Student: The target is a DUF4325 domain-containing protein from Brachyspira, possibly just one domain of it.

Target sequence: MKLVKKYIVLYKDFSPSPFGRYRTDSDVSGEVFREDCLIPSLNKYDKITINLDKLDGIGPSFWDEAFAGLIIHKNYTLDEINKKIQFECSDDKFLIKYIKSFMEKASNLVKK

Starting binder: VFDFEEFLLSIDNLSKEELKELFFELQDRYLNFDNRFYYLRDSDDDDADEYERIAERFDFAFARIQRRIKRLR

Predicted starting complex, target first:
Amino acid sequence: MKLVKKYIVLYKDFSPSPFGRYRTDSDVSGEVFREDCLIPSLNKYDKITINLDKLDGIGPSFWDEAFAGLIIHKNYTLDEINKKIQFECSDDKFLIKYIKSFMEKASNLVKK
Amino acid sequence: VFDFEEFLLSIDNLSKEELKELFFELQDRYLNFDNRFYYLRDSDDDDADEYERIAERFDFAFARIQRRIKRLR
């Protein structure tokens, strides 16, 4: 039985400075976030809101592995992700578009 | 040939709007690199190390642009 909603503040609940792609890169990498935080939450809750405030200097390797990795490695579809995950970022509206563009490109790649 | 050093030197002179445009241009370059070379991530140590070195340069460039945008009003 799933719970209804979860709210994740990435800066506070995971890391103020996420970095890297794989577990071997860092303990706060995209793989770590995807496998240890994001997937368990997606299994337990119907809807997840991820707040991205205060993050600084986060590279594409983290975002690509954490979120596009759901599509490439974990068999999620973009439609499922859009239903289950909502992003918030008050200071950097381009960050949300940027993260979503990784997932959109991954979705197009796997549909072939 | 993309020159990360020249690129990083140029961002200090860009406006906030120019930085936002550059941010997405750099994303396109990163995704083209990753799409062509993602298989090297699982190859032998030398090829995987080369991929990681290039990926880290992209990570640094994005971080610098994002910090610059946040400082500008």
């Amino acid at each position: 039985m799933k719970l209804v909603k979860k709210y994740i503040v990435l800066y506070k609940d995971f890391s103020p400075s996420p970095f890297g792609r794989y577990r071997t890169d860092s303990d706060v990498s995209g793989e770590v976030f995807r496998e240890d935080c994001l997937i368990p939450s997606l299994n337990k809750y119907d809807k997840i809101t991820i707040n991205l405030d205060k993050l600084d200097g986060i590279g594409p390797s983290f975002w690509d592995e954490a979120f596009a990795g759901l599509i490439i490695h974990k068999n999620y579809t973009l439609d499922e992700i859009n239903k289950k995950i909502q992003f918030e970022c008050s200071d950097d509206k381009f960050l949300i578009k940027y993260i979503k563009s990784f997932m959109e490109k991954a979705s197009n790649l796997v549909k072939k | 040939v993309f020159d990360f050093e020249e690129f990083l030197l140029s961002i200090d002179n860009l406006s906030k709007e120019e930085l936002k445009e550059l941010f997405f241009e750099l994303q396109d370059r990163y995704l083209n690199f990753d799409n062509r070379f993602y298989y090297l991530r699982d190859s032998d140590d030398d090829d995987a190390d080369e991929y990681e070195r290039i990926a880290e340069r992209f990570d640094f460039a994005f971080a610098r642009i994002q910090r610059r945008i946040k400082r500008l009003r």

Tutor: Every structure and binding outcome here is predicted by computation, and none is measured.

Student: What does F24V do in the binder's second helix?

Tutor: It is predicted to be harmful. Neither this mutant nor the starting design settles reliably on the target, so contacts cannot explain the difference. The start remains the running best.

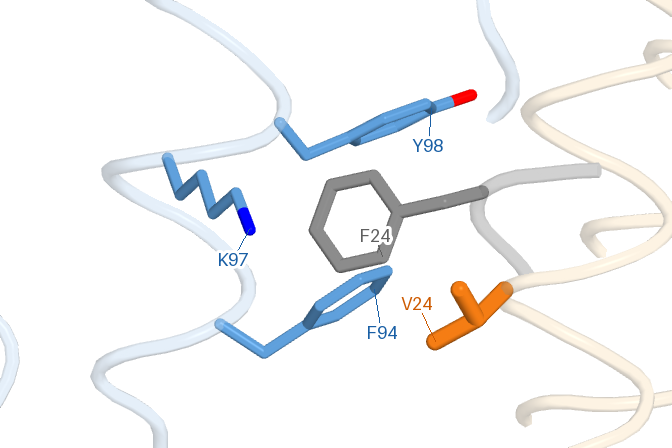
F24V near target F94, K97 and Y98, with the old side chain gray, the new one orange and target residues blue. Only one of the repeated predictions is pictured each time, with dashes for its possible hydrogen bonds; the text follows the consensus of the predictions, so the two can differ.

Student: And Q27H/D34S/E52V?

Tutor: Predicted affinity rises, making this the running best. The binder now has a defined placement. In its second helix, H27 lies against target Y98 and F102 and hydrogen-bonds to S101, while S34 grazes target D64. V52, in the third helix, finds no consistent partner. Histidine suits a patch that is both aromatic and polar, and removing D34 may ease repulsion from D64, but the mutations arrive together and share the credit.

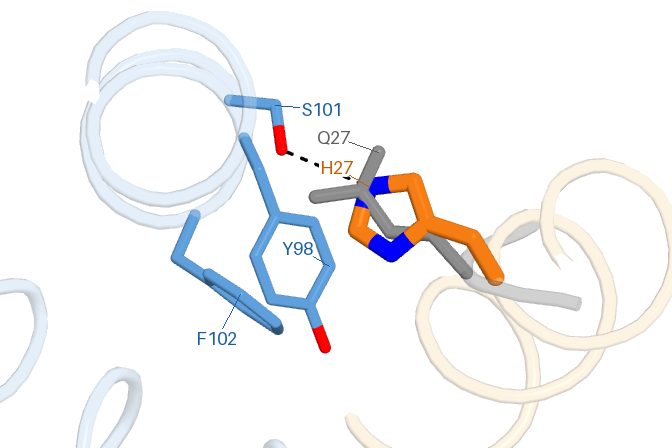
Q27H with target Y98, S101 and F102.

Student: What about F37A, further along the second helix?

Tutor: Predicted affinity falls. Binder F37 rests against R21 and Y22 in a target loop, and with alanine the placement becomes uncertain. A methyl group probably cannot replace the ring's broad contact.

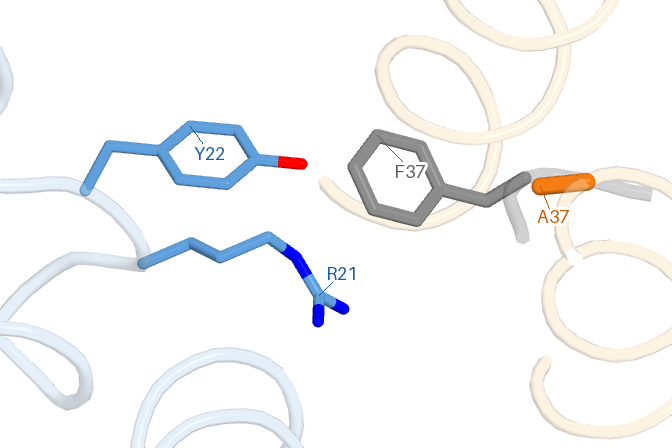
F37A with target R21 and Y22.

Student: How does D59L fare in the third helix?

Tutor: It is predicted to be very harmful. Binder D59 sits against target G59 and P60 and hydrogen-bonds to both the backbone and side chain of S61, at the start of a target helix. Leucine's side chain cannot form those bonds, which may be why no dependable complex emerges.

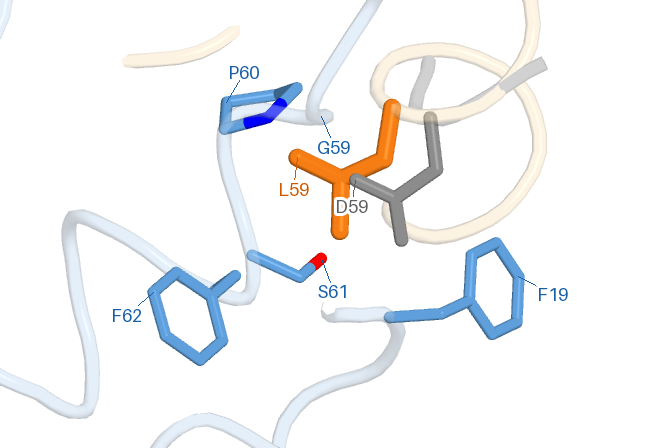
D59L, laid onto the earlier design's pose, with target F19, G59, P60, S61 and F62.

Student: And D59Y?

Tutor: Predicted affinity falls sharply, and the binding position is again unresolved. Tyrosine has a hydroxyl, but at the tip of a bulky ring, probably too far out to reproduce aspartate's bonds to target S61.

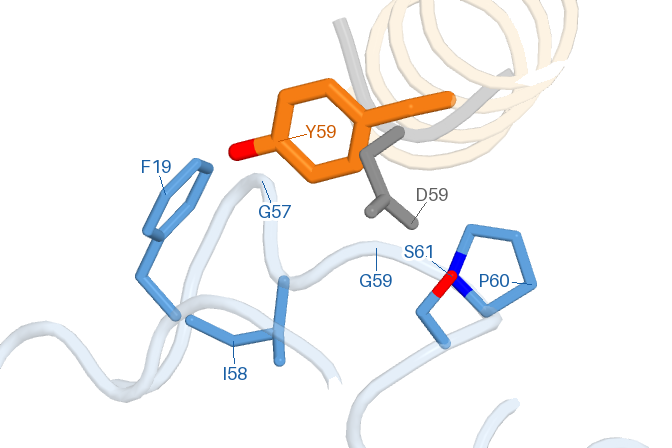
D59Y with target F19, G57, I58, G59, P60 and S61.

Student: What happens with S34Y/Q66Y/K70E?

Tutor: The combination is predicted to be very harmful. In the running best, Q66 lies on target G57 and hydrogen-bonds to the I58 backbone, K70 brushes target L55 and D56, and S34 is near target D64. The mutant has no reliable placement. The tyrosines may crowd the interface, or E70 may repel D56, but their effects cannot be separated.

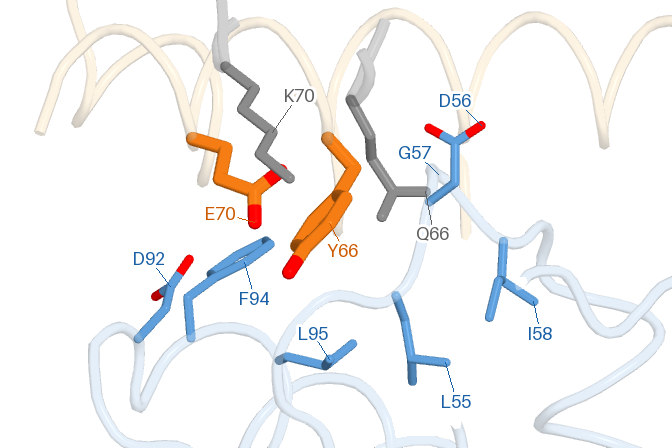
Q66Y/K70E with target L55, D56, G57, I58, D92, F94 and L95.

Student: What does D59S give?

Tutor: A large fall in predicted affinity, with no settled complex. Serine is small and polar, so bulk alone cannot explain the results at this position. Taken with leucine and tyrosine, it suggests that the site around target S61 needs aspartate's particular reach and negative charge.

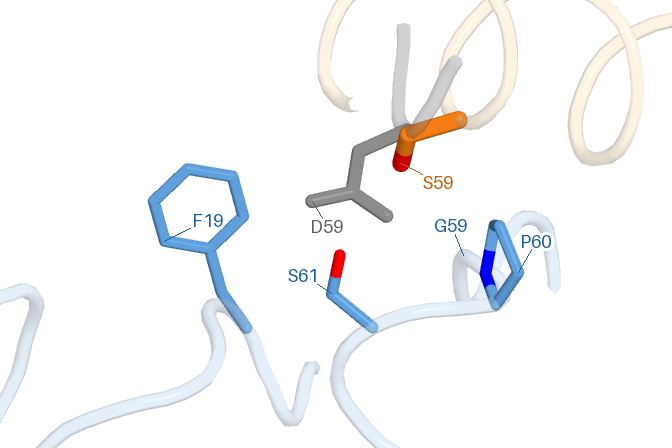
D59S with target F19, G59, P60 and S61.

Student: How about R67E, in the same helix?

Tutor: That is predicted to be harmful. Binder R67 lies against target D56, and glutamate would put a negative charge beside that acidic residue. Repulsion plausibly explains why the placement becomes doubtful.

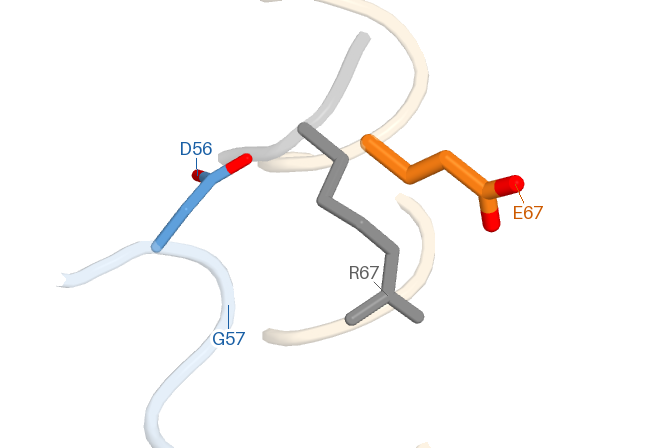
R67E with target D56 and G57.

Student: And L31I/F37N/Q66H?

Tutor: Predicted affinity falls. Binder L31 normally nestles against target F102 and K105, with a backbone hydrogen bond to K105. The mutant reshapes that side chain, removes the ring beside target R21 and Y22, and replaces the glutamine bonded to target I58. It has no clear binding position, and no single mutation can be blamed.

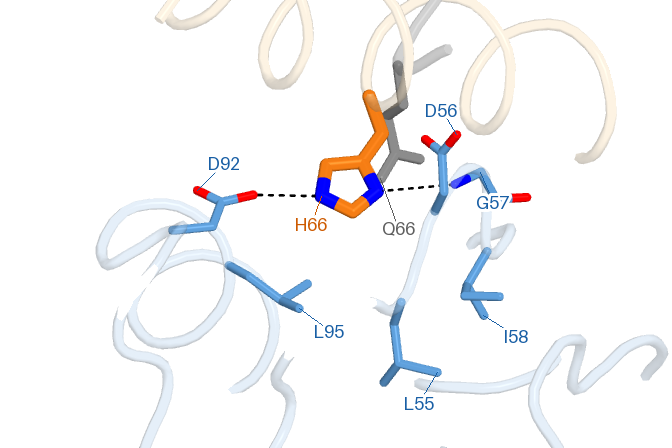
Q66H with target L55, D56, G57, I58, D92 and L95.

Student: What does F62M do in the binder's third helix?

Tutor: It is predicted to be very helpful, and the mutant becomes the running best. Methionine touches target P60 and Y98, just as phenylalanine does. The new contacts are elsewhere: binder Y30 hydrogen-bonds to target D64, binder R41 forms a salt bridge with target E31, and binder R67 bonds to the target's G57 backbone. A flexible side chain may let both helices seat better than a rigid ring allows.

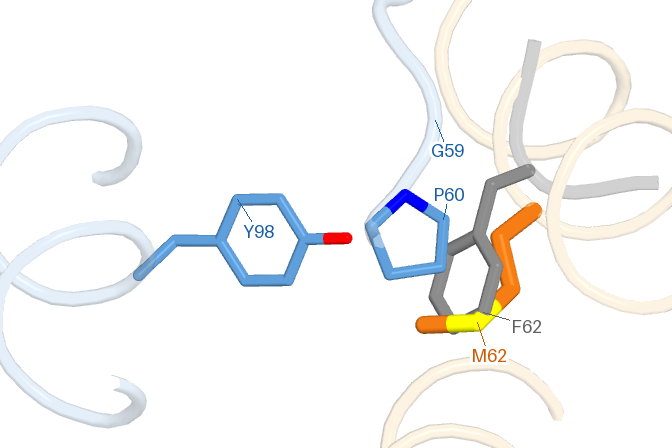
F62M with target G59, P60 and Y98.

Student: What about D59L with M62 in place?

Tutor: Predicted affinity falls steeply. Binder D59 still bonds to the backbone and side chain of target S61 in the running best, and leucine again leaves the complex unresolved. The gains elsewhere apparently cannot replace that anchor.

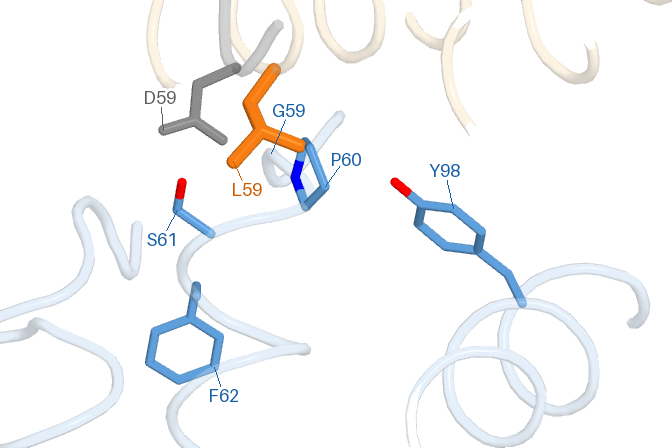
D59L, laid onto the earlier design's pose, with target G59, P60, S61, F62 and Y98.

Student: And N35D, in the second helix?

Tutor: Predicted affinity rises, so D35 joins the running best. Binder N35 leans on target L109, whereas aspartate forms a salt bridge with target K105. It likely helps by supplying a complementary charge at almost the same size. Binder V52 and F60 also gain contact with target Y22 and F19, respectively.

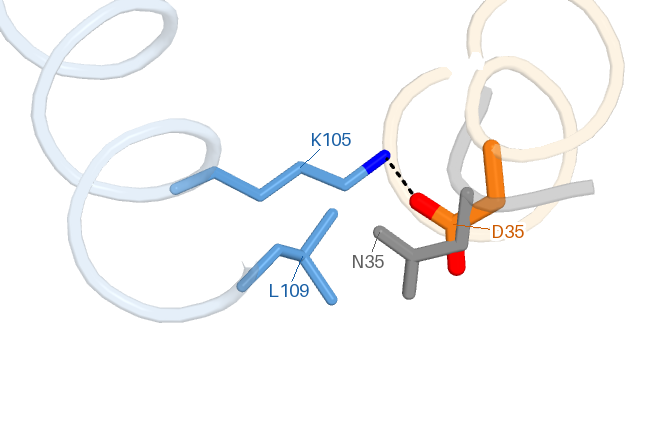
N35D with target K105 and L109.

Student: How does Y30R/L31E/F58I turn out?

Tutor: It is predicted to be very harmful. Binder Y30 hydrogen-bonds to target R21 and D64 and fits against P60 and F102. Binder L31 also covers F102, while F58 only skims P60. The mutant loses its defined placement, perhaps because charged side chains suit that hydrophobic patch poorly, though none of these mutations is isolated.

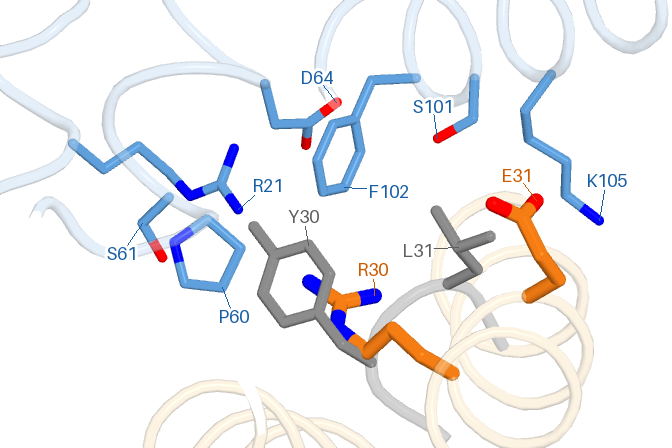
Y30R/L31E with target R21, P60, S61, D64, S101, F102 and K105.

Student: What about Y39E, late in the second helix?

Tutor: Predicted affinity falls, although neither side chain consistently reaches the target. Binder R41 gains a hydrogen bond to target H73, but binder Y38, V52 and F60 lose contact with target D64, Y22 and F19, respectively. The effect seems indirect, and its cause is unclear.

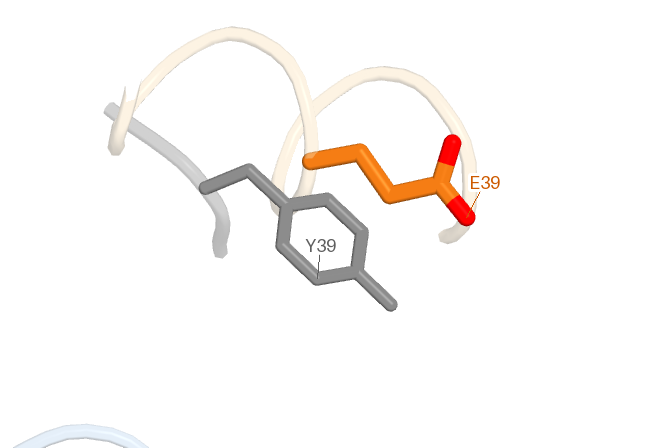
Y39E, with no target residue close enough to be drawn.

Student: And N32D/R41D/E56K?

Tutor: It is predicted to be harmless but brings no clear gain, so the running best stays. Binder position 32 just brushes target K105 either way, and loop position 41 now has no lasting partner as arginine or aspartate. Binder E56 sits near the like-charged target D25, and K56 removes that mismatch but only grazes D25 and F19. Binder Y38 loses contact with target D64, so small effects may cancel.

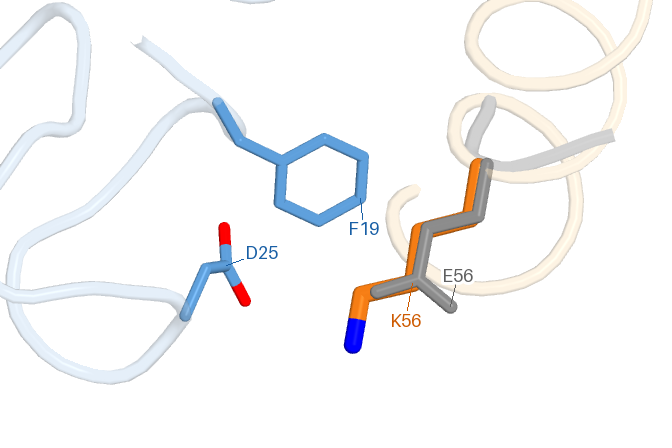
E56K with target F19 and D25.

Student: What does K20R do, early in the second helix?

Tutor: It is predicted to be harmful, despite keeping the charge. Neither residue engages the target consistently. Binder S34 loses a hydrogen bond to target K105 and binder V52 leaves target Y22, while binder E56 is no longer close to target D25. These distant shifts give no clear mechanism.

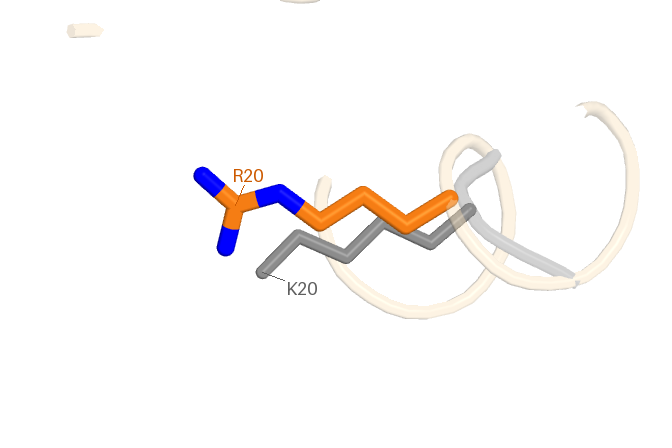
K20R, with no target residue close enough to be drawn.

Student: And E56P, within the third helix?

Tutor: Predicted affinity falls. Proline removes the like-charge pairing with target D25 but makes no lasting contact, and binder V52 and F60 lose target Y22 and F19. Proline lacks the backbone hydrogen a helix needs, so distortion is a plausible cause.

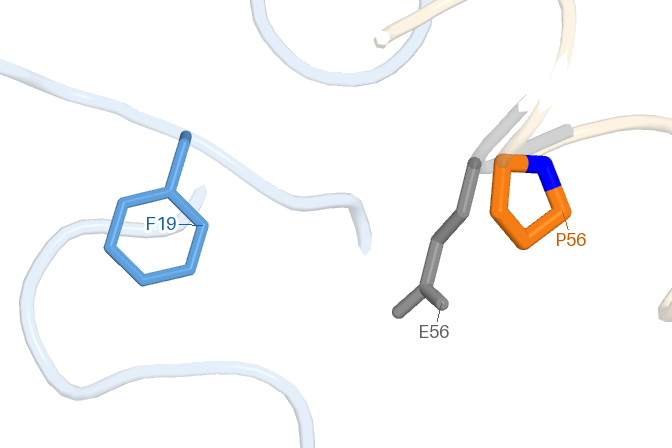
E56P with target F19.

Student: Which design is best overall?

Tutor: The one carrying Q27H/D34S/N35D/E52V/F62M. Its predicted binding is far better than the start's, and its interface is modelled with confidence.

Final binder: VFDFEEFLLSIDNLSKEELKELFFELHDRYLNFSDRFYYLRDSDDDDADEYVRIAERFDFAMARIQRRIKRLR

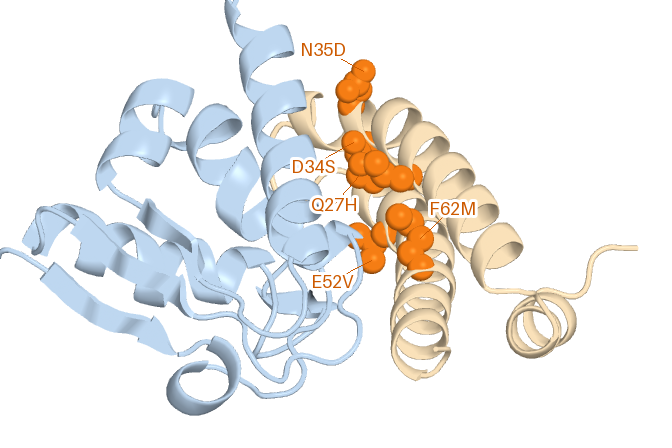
The whole final complex, with the target pale blue, the binder pale orange and side chains that differ from the start as orange spheres.

Student: So what does this target want from a binder?

Tutor: The predictions favor a helical pair combining hydrophobic contact with precisely placed polar groups. In the binder's third helix, they favor aspartate at 59 for target S61, flexible methionine at 62 against target P60 and Y98, and arginine at 67 beside target D56. Binder Q66 and K70 bond to the backbone of that same target loop, though neither is varied alone.

In the second helix, they favor an aromatic ring at 37 against target R21 and Y22, and an acid at 35 for target K105. Binder F23, F24, H27, Y30 and L31 cover the target's aromatic patch of F94, Y98 and F102, while binder Y30 and Y38 hydrogen-bond to target D64. The evidence for H27, Y30, L31, S34 and V52 comes only from combined mutations.

The predictions argue against replacing binder D59, shrinking F24 or F37, putting an acid at 67 or placing proline at 56. Even binder K20 and Y39, which lie outside the modelled contacts, are not free to change.